Mutating a minibinder against a LuxR family transcriptional regulator from Bacillales

Target sequence: MINILLVDDHPSVREGTKAMIEADNQYQVTLAASGEEAIERIESSSYDLYIFDLFIDTINGIDLTKRVIAKDAEANVLIMTGFDIESHFNILMEAGAGGFISKTASKDQLLTAIKCALRKEAILPISFLQQLRQIEFKGVINDGDAKSGISLNEKEQQVLYEASLGKSNKEIAQSLMISQRMVEYHLTKIFGTLNVSSRGEAVAKARELRLLPREVFTNNS

Starting binder sequence: SRRSLTIAVLYDQDELPDETEEEIVRRIEAELREVARANGLDVTFTTEPEVRLVRATYRPRRDQ

Modelled complex:
Amino acid sequence: MINILLVDDHPSVREGTKAMIEADNQYQVTLAASGEEAIERIESSSYDLYIFDLFIDTINGIDLTKRVIAKDAEANVLIMTGFDIESHFNILMEAGAGGFISKTASKDQLLTAIKCALRKEAILPISFLQQLRQIEFKGVINDGDAKSGISLNEKEQQVLYEASLGKSNKEIAQSLMISQRMVEYHLTKIFGTLNVSSRGEAVAKARELRLLPREVFTNNS
Amino acid sequence: SRRSLTIAVLYDQDELPDETEEEIVRRIEAELREVARANGLDVTFTTEPEVRLVRATYRPRRDQ
């Protein structure tokens, strides 16, 4: 069973789209009618695919995409739109959207787009073709090493994670059973790798790049 | 750590009545090929006409 979260604030579109998708019995569609409901569902469950309308009441598909990608860097996000939106294309791709589908797409094209998204293929309507020419594919393939080449070794990841919990260098050293000097060494390397100059910046950058595990409650101190 | 990227372009011949399907596919491939050239990438194509789809797979150039 493949679980899909569909977010659209128009009832007829939402119900009609669900019916089209669930005609294939391998899919189960959960609906959200607002950005707030979508956030609640994103925080309480994981889905194999997220389908967001771009324009939803007080929160938009861009903000939802950012939230999903922050939770799971490998999340599959597909934007469903009724417009040719040149200015939002770049922002959505930067936020981590995996593709776009027109609300006028046929049932067969919608199902094909879902299959493409689940394979990690970027799906686009032909109307977006010109926008591809306006984009350099920085950080996708030619800068894949920049995104995937930003790599922290296991110790650096542990140090950065402890720092993200608000621990001092002394507390990090105690938690990881290493010297404070080694903690400072690792932080200096982390700053260089992330091109930042403070630990606050390092934590923020690492979250942006999804280099940190999610926080969990632990008894370690 | 992507070694390739696949872009799939959906077209609707009913929205493009002045072009044959063959002309539409050729135009899509030409645009996607220009993206590969501009970014120093290799590209391969697969077309799925039953669902009106052109698929392009981009890779870093090999054998350098």

All structures and outcomes here are computed predictions, and none has been tested experimentally.

Problem: The starting binder is the first parent, meaning the best design so far. What happens when it receives the mutations A30S, in its helix, and A56G, in its third strand?

Solution: Affinity is expected to fall sharply, and the parent stays. Neither alanine has a steady target contact, yet the mutant cannot be placed reliably. Serine suits helices less than alanine does, and glycine loosens strands, so the binder's fold may suffer.

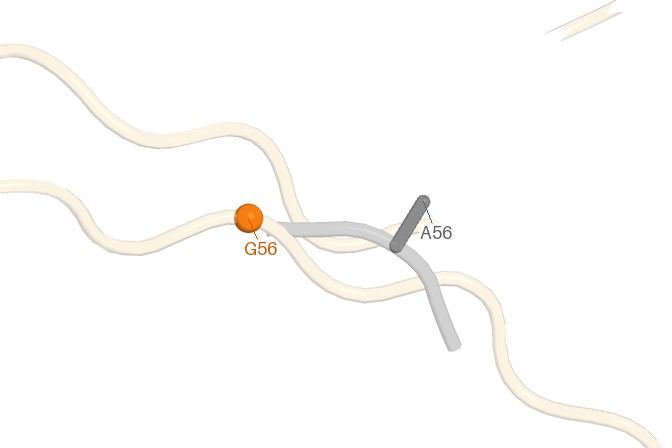
A56G overlaid on the parent's pose, with the old side chain gray, the new one orange, and no target residue (blue in later views) near enough to draw. In every panel, a dashed line is a polar contact in that particular model; a bond that most other predictions lack is treated as absent in the text.

Problem: How does the parent respond to A8S in its first strand, with R27F and I28V in the helix?

Solution: The predicted effect is negative, so all are dropped. Binder S8 keeps the backbone hydrogen bonds to target A122 and L124, V28 still meets target I126 and L129, and F27 rests on I126, which arginine only grazed. These contacts do not explain the loss.

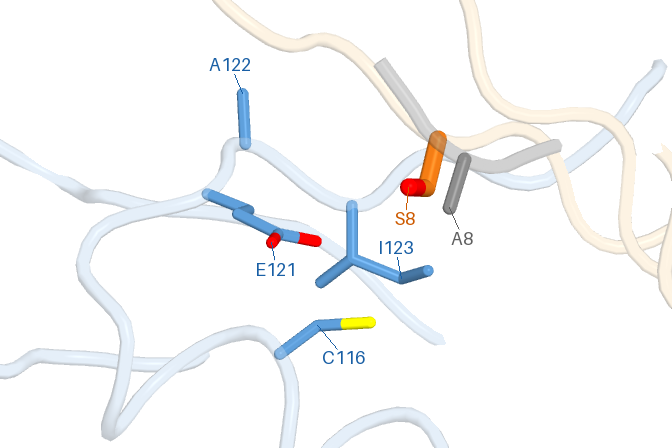
A8S beside target C116, E121, A122 and I123.

Problem: What comes of combining A8Q with L16F in a loop and V35A in the helix?

Solution: This mutant is expected to reduce affinity greatly and is discarded. Its position on the target is uncertain. In the parent, A8 pairs with the target's strand, L16 touches target I126, and V35 covers target L132 and F137. Crowding at 8 or 16, or a gap at 35, could be responsible.

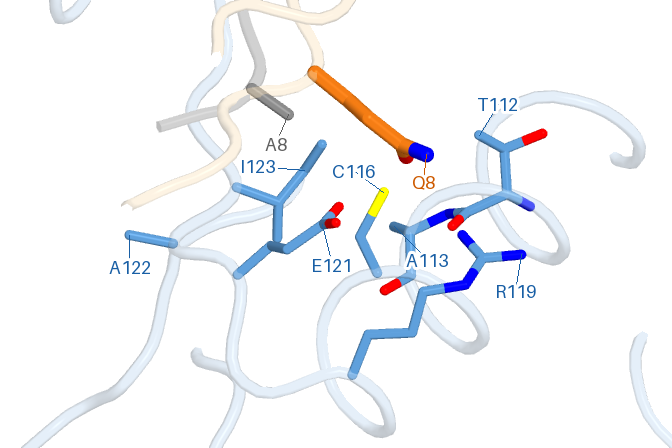
A8Q overlaid on the parent's pose, near target C116, R119, E121 and I123.

Problem: What do I7L in the first strand and R59N in the third do?

Solution: The predicted effect is strongly negative, and the parent is kept. No dependable complex emerges. Binder I7 lies against target L132 and F137, while R59 only brushes target I141. Isoleucine's branch near the backbone may suit this strand better than leucine's shape, though R59N could also contribute.

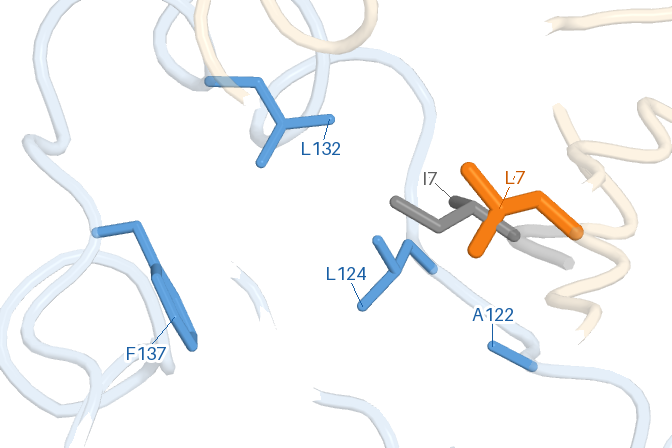
I7L with target A122, L124, L132 and F137.

Problem: How does the binder fare with E31D in the helix and R55V in the third strand?

Solution: A large drop in affinity is predicted, so neither is retained. Binder D31 preserves the salt bridge to target R133, but V55 gives up the one to target E121. Binder Y11 also loses its hydrogen bond to target Q109, and L16 leaves target I126. New contacts elsewhere apparently fail to compensate.

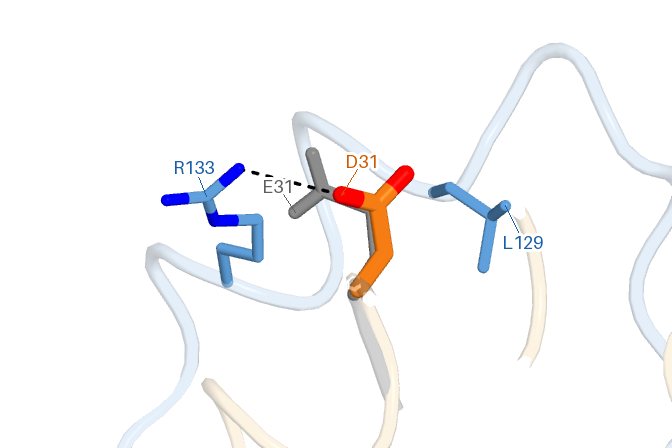
E31D next to target L129 and R133.

Problem: What follows from the loop mutations Y11L and L41Y, together with N39F in the helix?

Solution: They are expected to reduce affinity severely and are set aside. The parent's Y11, N39 and L41 touch target I126, F137 and I141, respectively, whereas the mutant has no trustworthy pose. The new rings may be too bulky beside the target's loop.

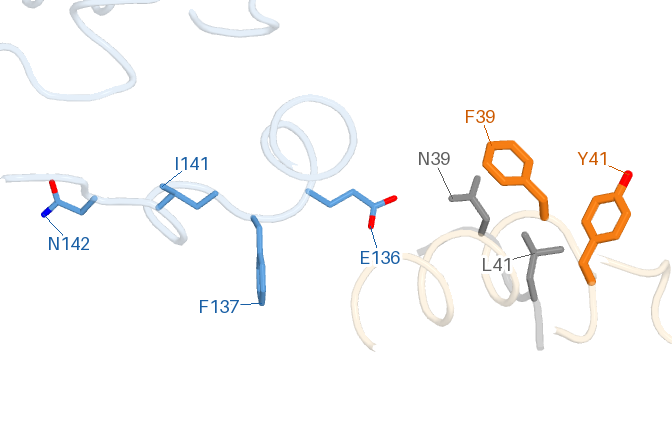
N39F and L41Y near target E136, F137, I141 and N142.

Problem: What is the effect of E15A and L41H in loops, plus E34H in the helix?

Solution: The predicted effect is very negative, leaving the parent in place. The mutant's binding mode is unresolved. Binder E15 and E34 hardly reach the target, so suspicion falls on replacing the nonpolar L41 beside target I141, although nothing isolates it.

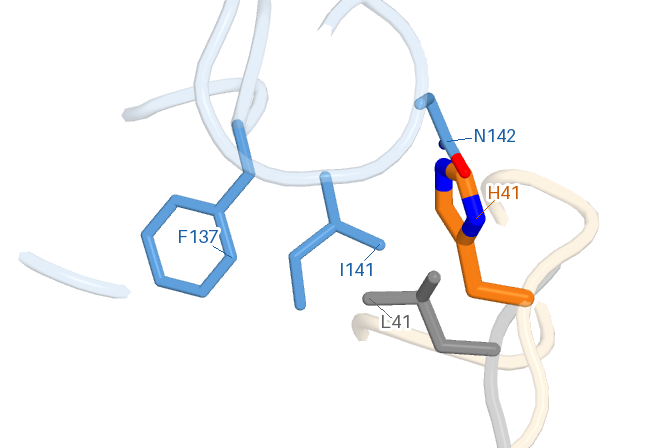
L41H overlaid on the parent's pose, with target F137, I141 and N142.

Problem: What if the parent takes Y11F in a loop and L53R in the third strand?

Solution: Affinity is expected to drop steeply, and both are rejected. Binder F11 only skims target Q109 and I126, where tyrosine made a hydrogen bond and a nonpolar contact. Binder R53 reaches target T112 but brings positive charge near target R119, probably causing repulsion.

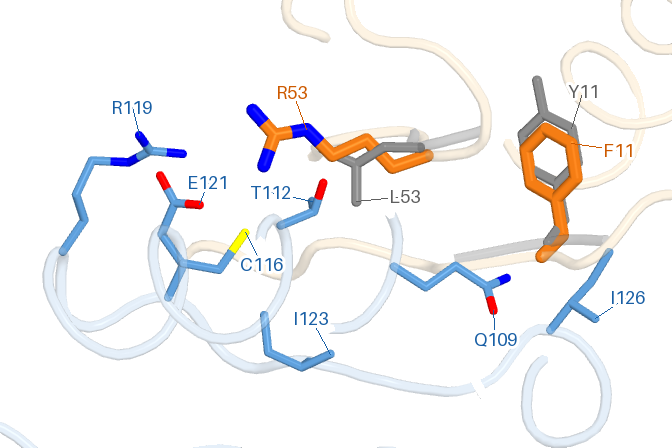
L53R and Y11F with target Q109, T112, R119 and I126.

Problem: How do R3P in the opening loop and L5K and V9I in the first strand change things?

Solution: They are expected to enhance affinity, and this mutant becomes the parent. Binder V9 touched target I126, whereas I9 also reaches L124, L129 and L132. Binder K5 lies on target F137 instead of I141, and P3 grazes the target's loop. The extra carbon at 9 plausibly fills a hydrophobic space, but the credit belongs to the set.

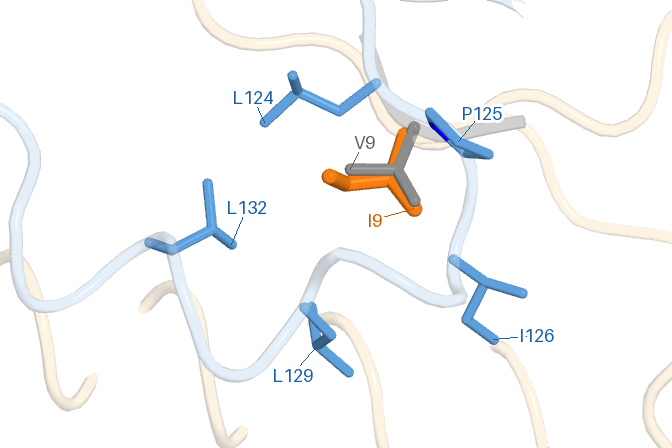
V9I among target L124, I126, L129 and L132.

Problem: What do I9F and L10T do in the new parent's first strand?

Solution: Their predicted effect is strongly negative, so the parent stands. Binder F9 loses target I126, as does binder Y11. Binder T10 keeps its backbone hydrogen bonds and its contact with target I123, but no longer reaches Q109. A rigid ring may fit this patch less well than isoleucine.

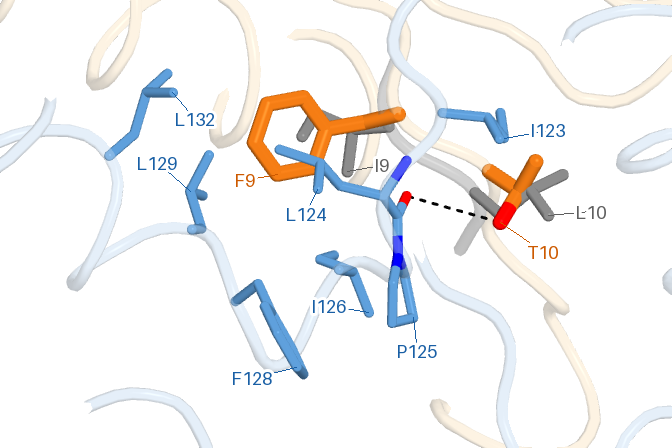
L10T and I9F with target I123, L124, I126, L129 and L132.

Problem: What results from L10F and R55Q in the strands, with D12L in a loop?

Solution: Predicted affinity falls greatly, and none is kept. The mutant finds no convincing placement. Binder D12 scarcely touched target Q109, but L10 sat against Q109 and I123, where a ring might crowd. Glutamine at 55 also cannot form a salt bridge with target E121.

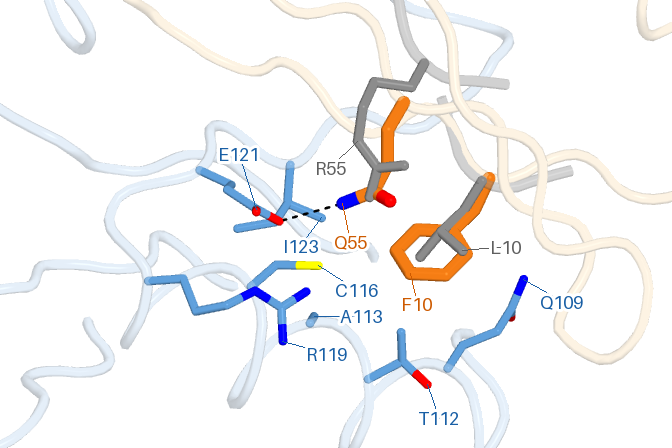
L10F and R55Q near target Q109, R119, E121 and I123.

Problem: How does the parent handle I9V and Y58F in the strands, with V35A in the helix?

Solution: The mutant is expected to reduce affinity substantially and is dropped. Binder F58 touches target F137 as tyrosine did. However, V9 loses target L124 and L132, and A35 also loses L132. Thinner coverage of this hydrophobic surface is a likely cause.

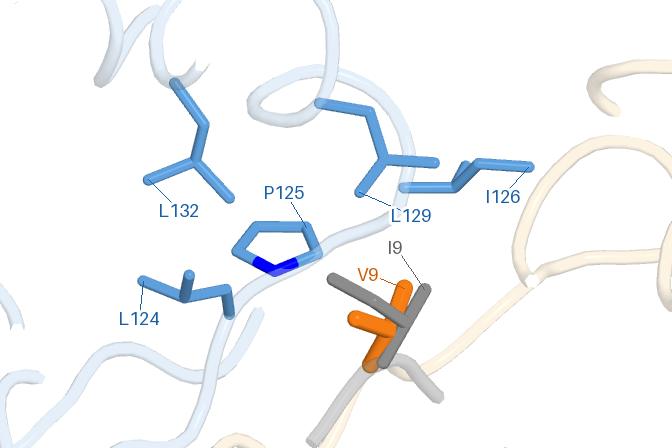
I9V with target L124, I126, L129 and L132.

Problem: What happens with A8M in the first strand and E15T in a loop?

Solution: The predicted effect is heavily negative, so the parent remains. Binder position 15 has no steady target contact before or after. Binder M8 keeps its backbone pairing and adds target C116 and E121, while Y11 loses target I126. The longer side chain may shift the binder despite touching more.

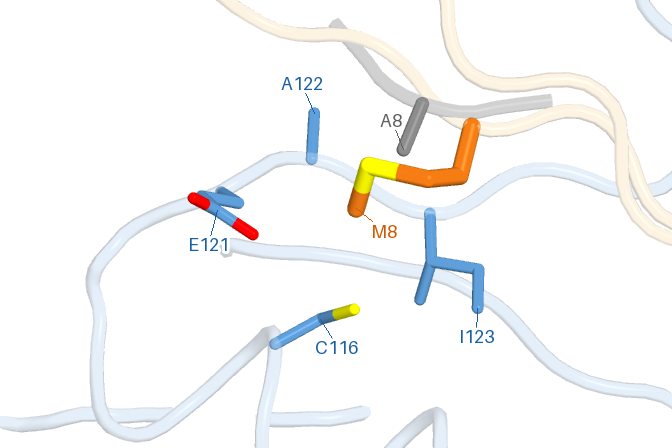
A8M against target C116, E121, A122 and I123.

Problem: What about E15K in that loop and R55H in the third strand?

Solution: These are expected to reduce affinity markedly and are not carried forward. Binder K15 gains target I126 while L16 loses it. Binder H55, shorter and mostly uncharged, loses target E121. As with valine and glutamine here, the missing salt bridge may outweigh any relief from repulsion by target R119.

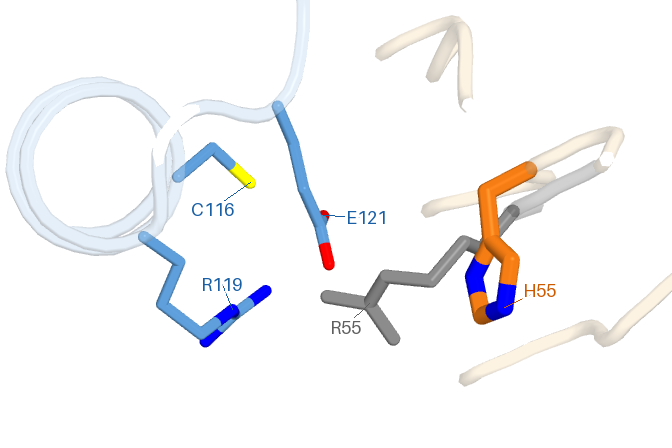
R55H near target C116, R119 and E121.

Problem: What is the outcome of L32H in the helix and E50P in a loop?

Solution: The predicted effect is positive, making this mutant the parent. Binder H32 touches target L132 as leucine did, and position 50 remains without steady target contact. Elsewhere, binder E48 gains a salt bridge to target R119, K5 reaches target I135, and I7 reaches target A122. Proline may stiffen the loop and position E48, but neither mutation is tested alone.

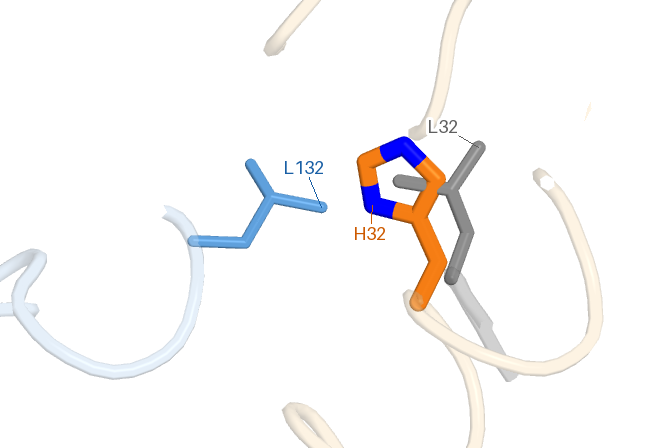
L32H beside target L132.

Problem: How do V35A and A38E affect this parent through its helix?

Solution: They are expected to reduce affinity, and both are discarded. Binder E38 makes a salt bridge to target R133 where alanine had no steady contact. Binder A35, however, keeps only target L132, losing R133 and F137. The charge pair seems not to repay the lost packing.

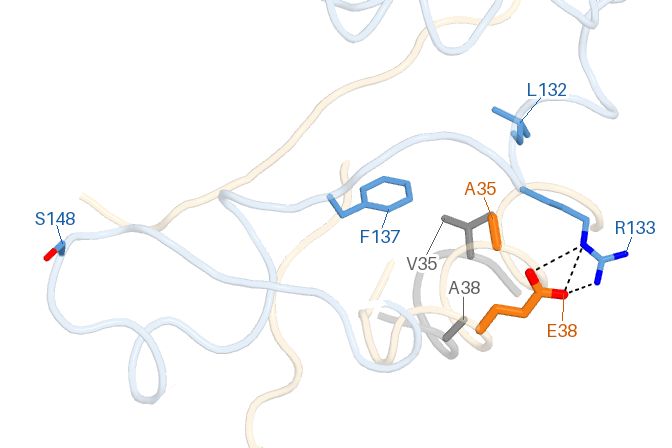
V35A and A38E with target L132, R133 and F137.

Problem: What do L10M in the first strand and E23Q and E34R in the helix bring?

Solution: The predicted effect is about neutral, so the parent is retained. Flexible binder M10 preserves the backbone pairing and target I123 contact, adding target Q109. Binder Q23 stays clear of the target, while R34 approaches the like charge of target R133. Small gains and costs may cancel.

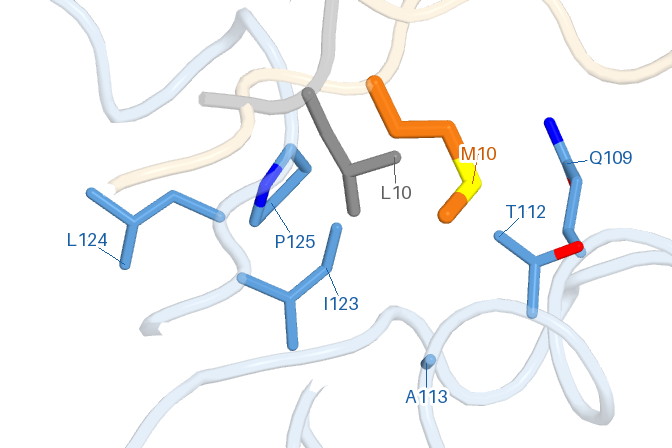
L10M with target Q109, T112, I123 and L124.

The best design carries R3P, L5K, V9I, L32H and E50P. Its modelled interface is confident, and its predicted affinity is far better than the starting binder's.

Final binder sequence: SRPSKTIAILYDQDELPDETEEEIVRRIEAEHREVARANGLDVTFTTEPPVRLVRATYRPRRDQ

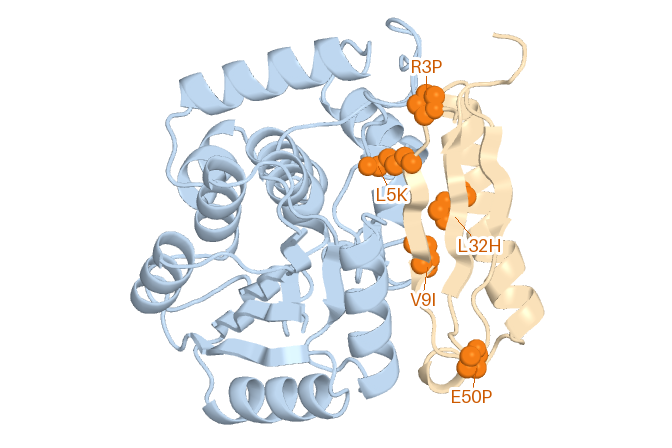
The final complex, with the target pale blue, the binder pale orange, and side chains that differ from the start as orange spheres.

The predictions favor a binder strand whose positions 6, 8 and 10 pair through the backbone with target A122, L124 and I126. They favor small alanine at binder position 8, isoleucine at 7 and 9, and leucine or methionine at 10. Binder Y11, L16, I28, H32 and V35 help cover target I126, L129 and L132, while K5, N39, L41 and Y58 gather around target F137. At the edges, binder E31, E48 and R55 supply opposite charges for target R133, R119 and E121.

Because the mutations come in groups, the cautions for individual positions are inferences. On the binder, the predictions argue against enlarging A8, putting rings at 9, 10, 39 or 41, shrinking V35, replacing Y11 or R55, and adding positive charge near target R119.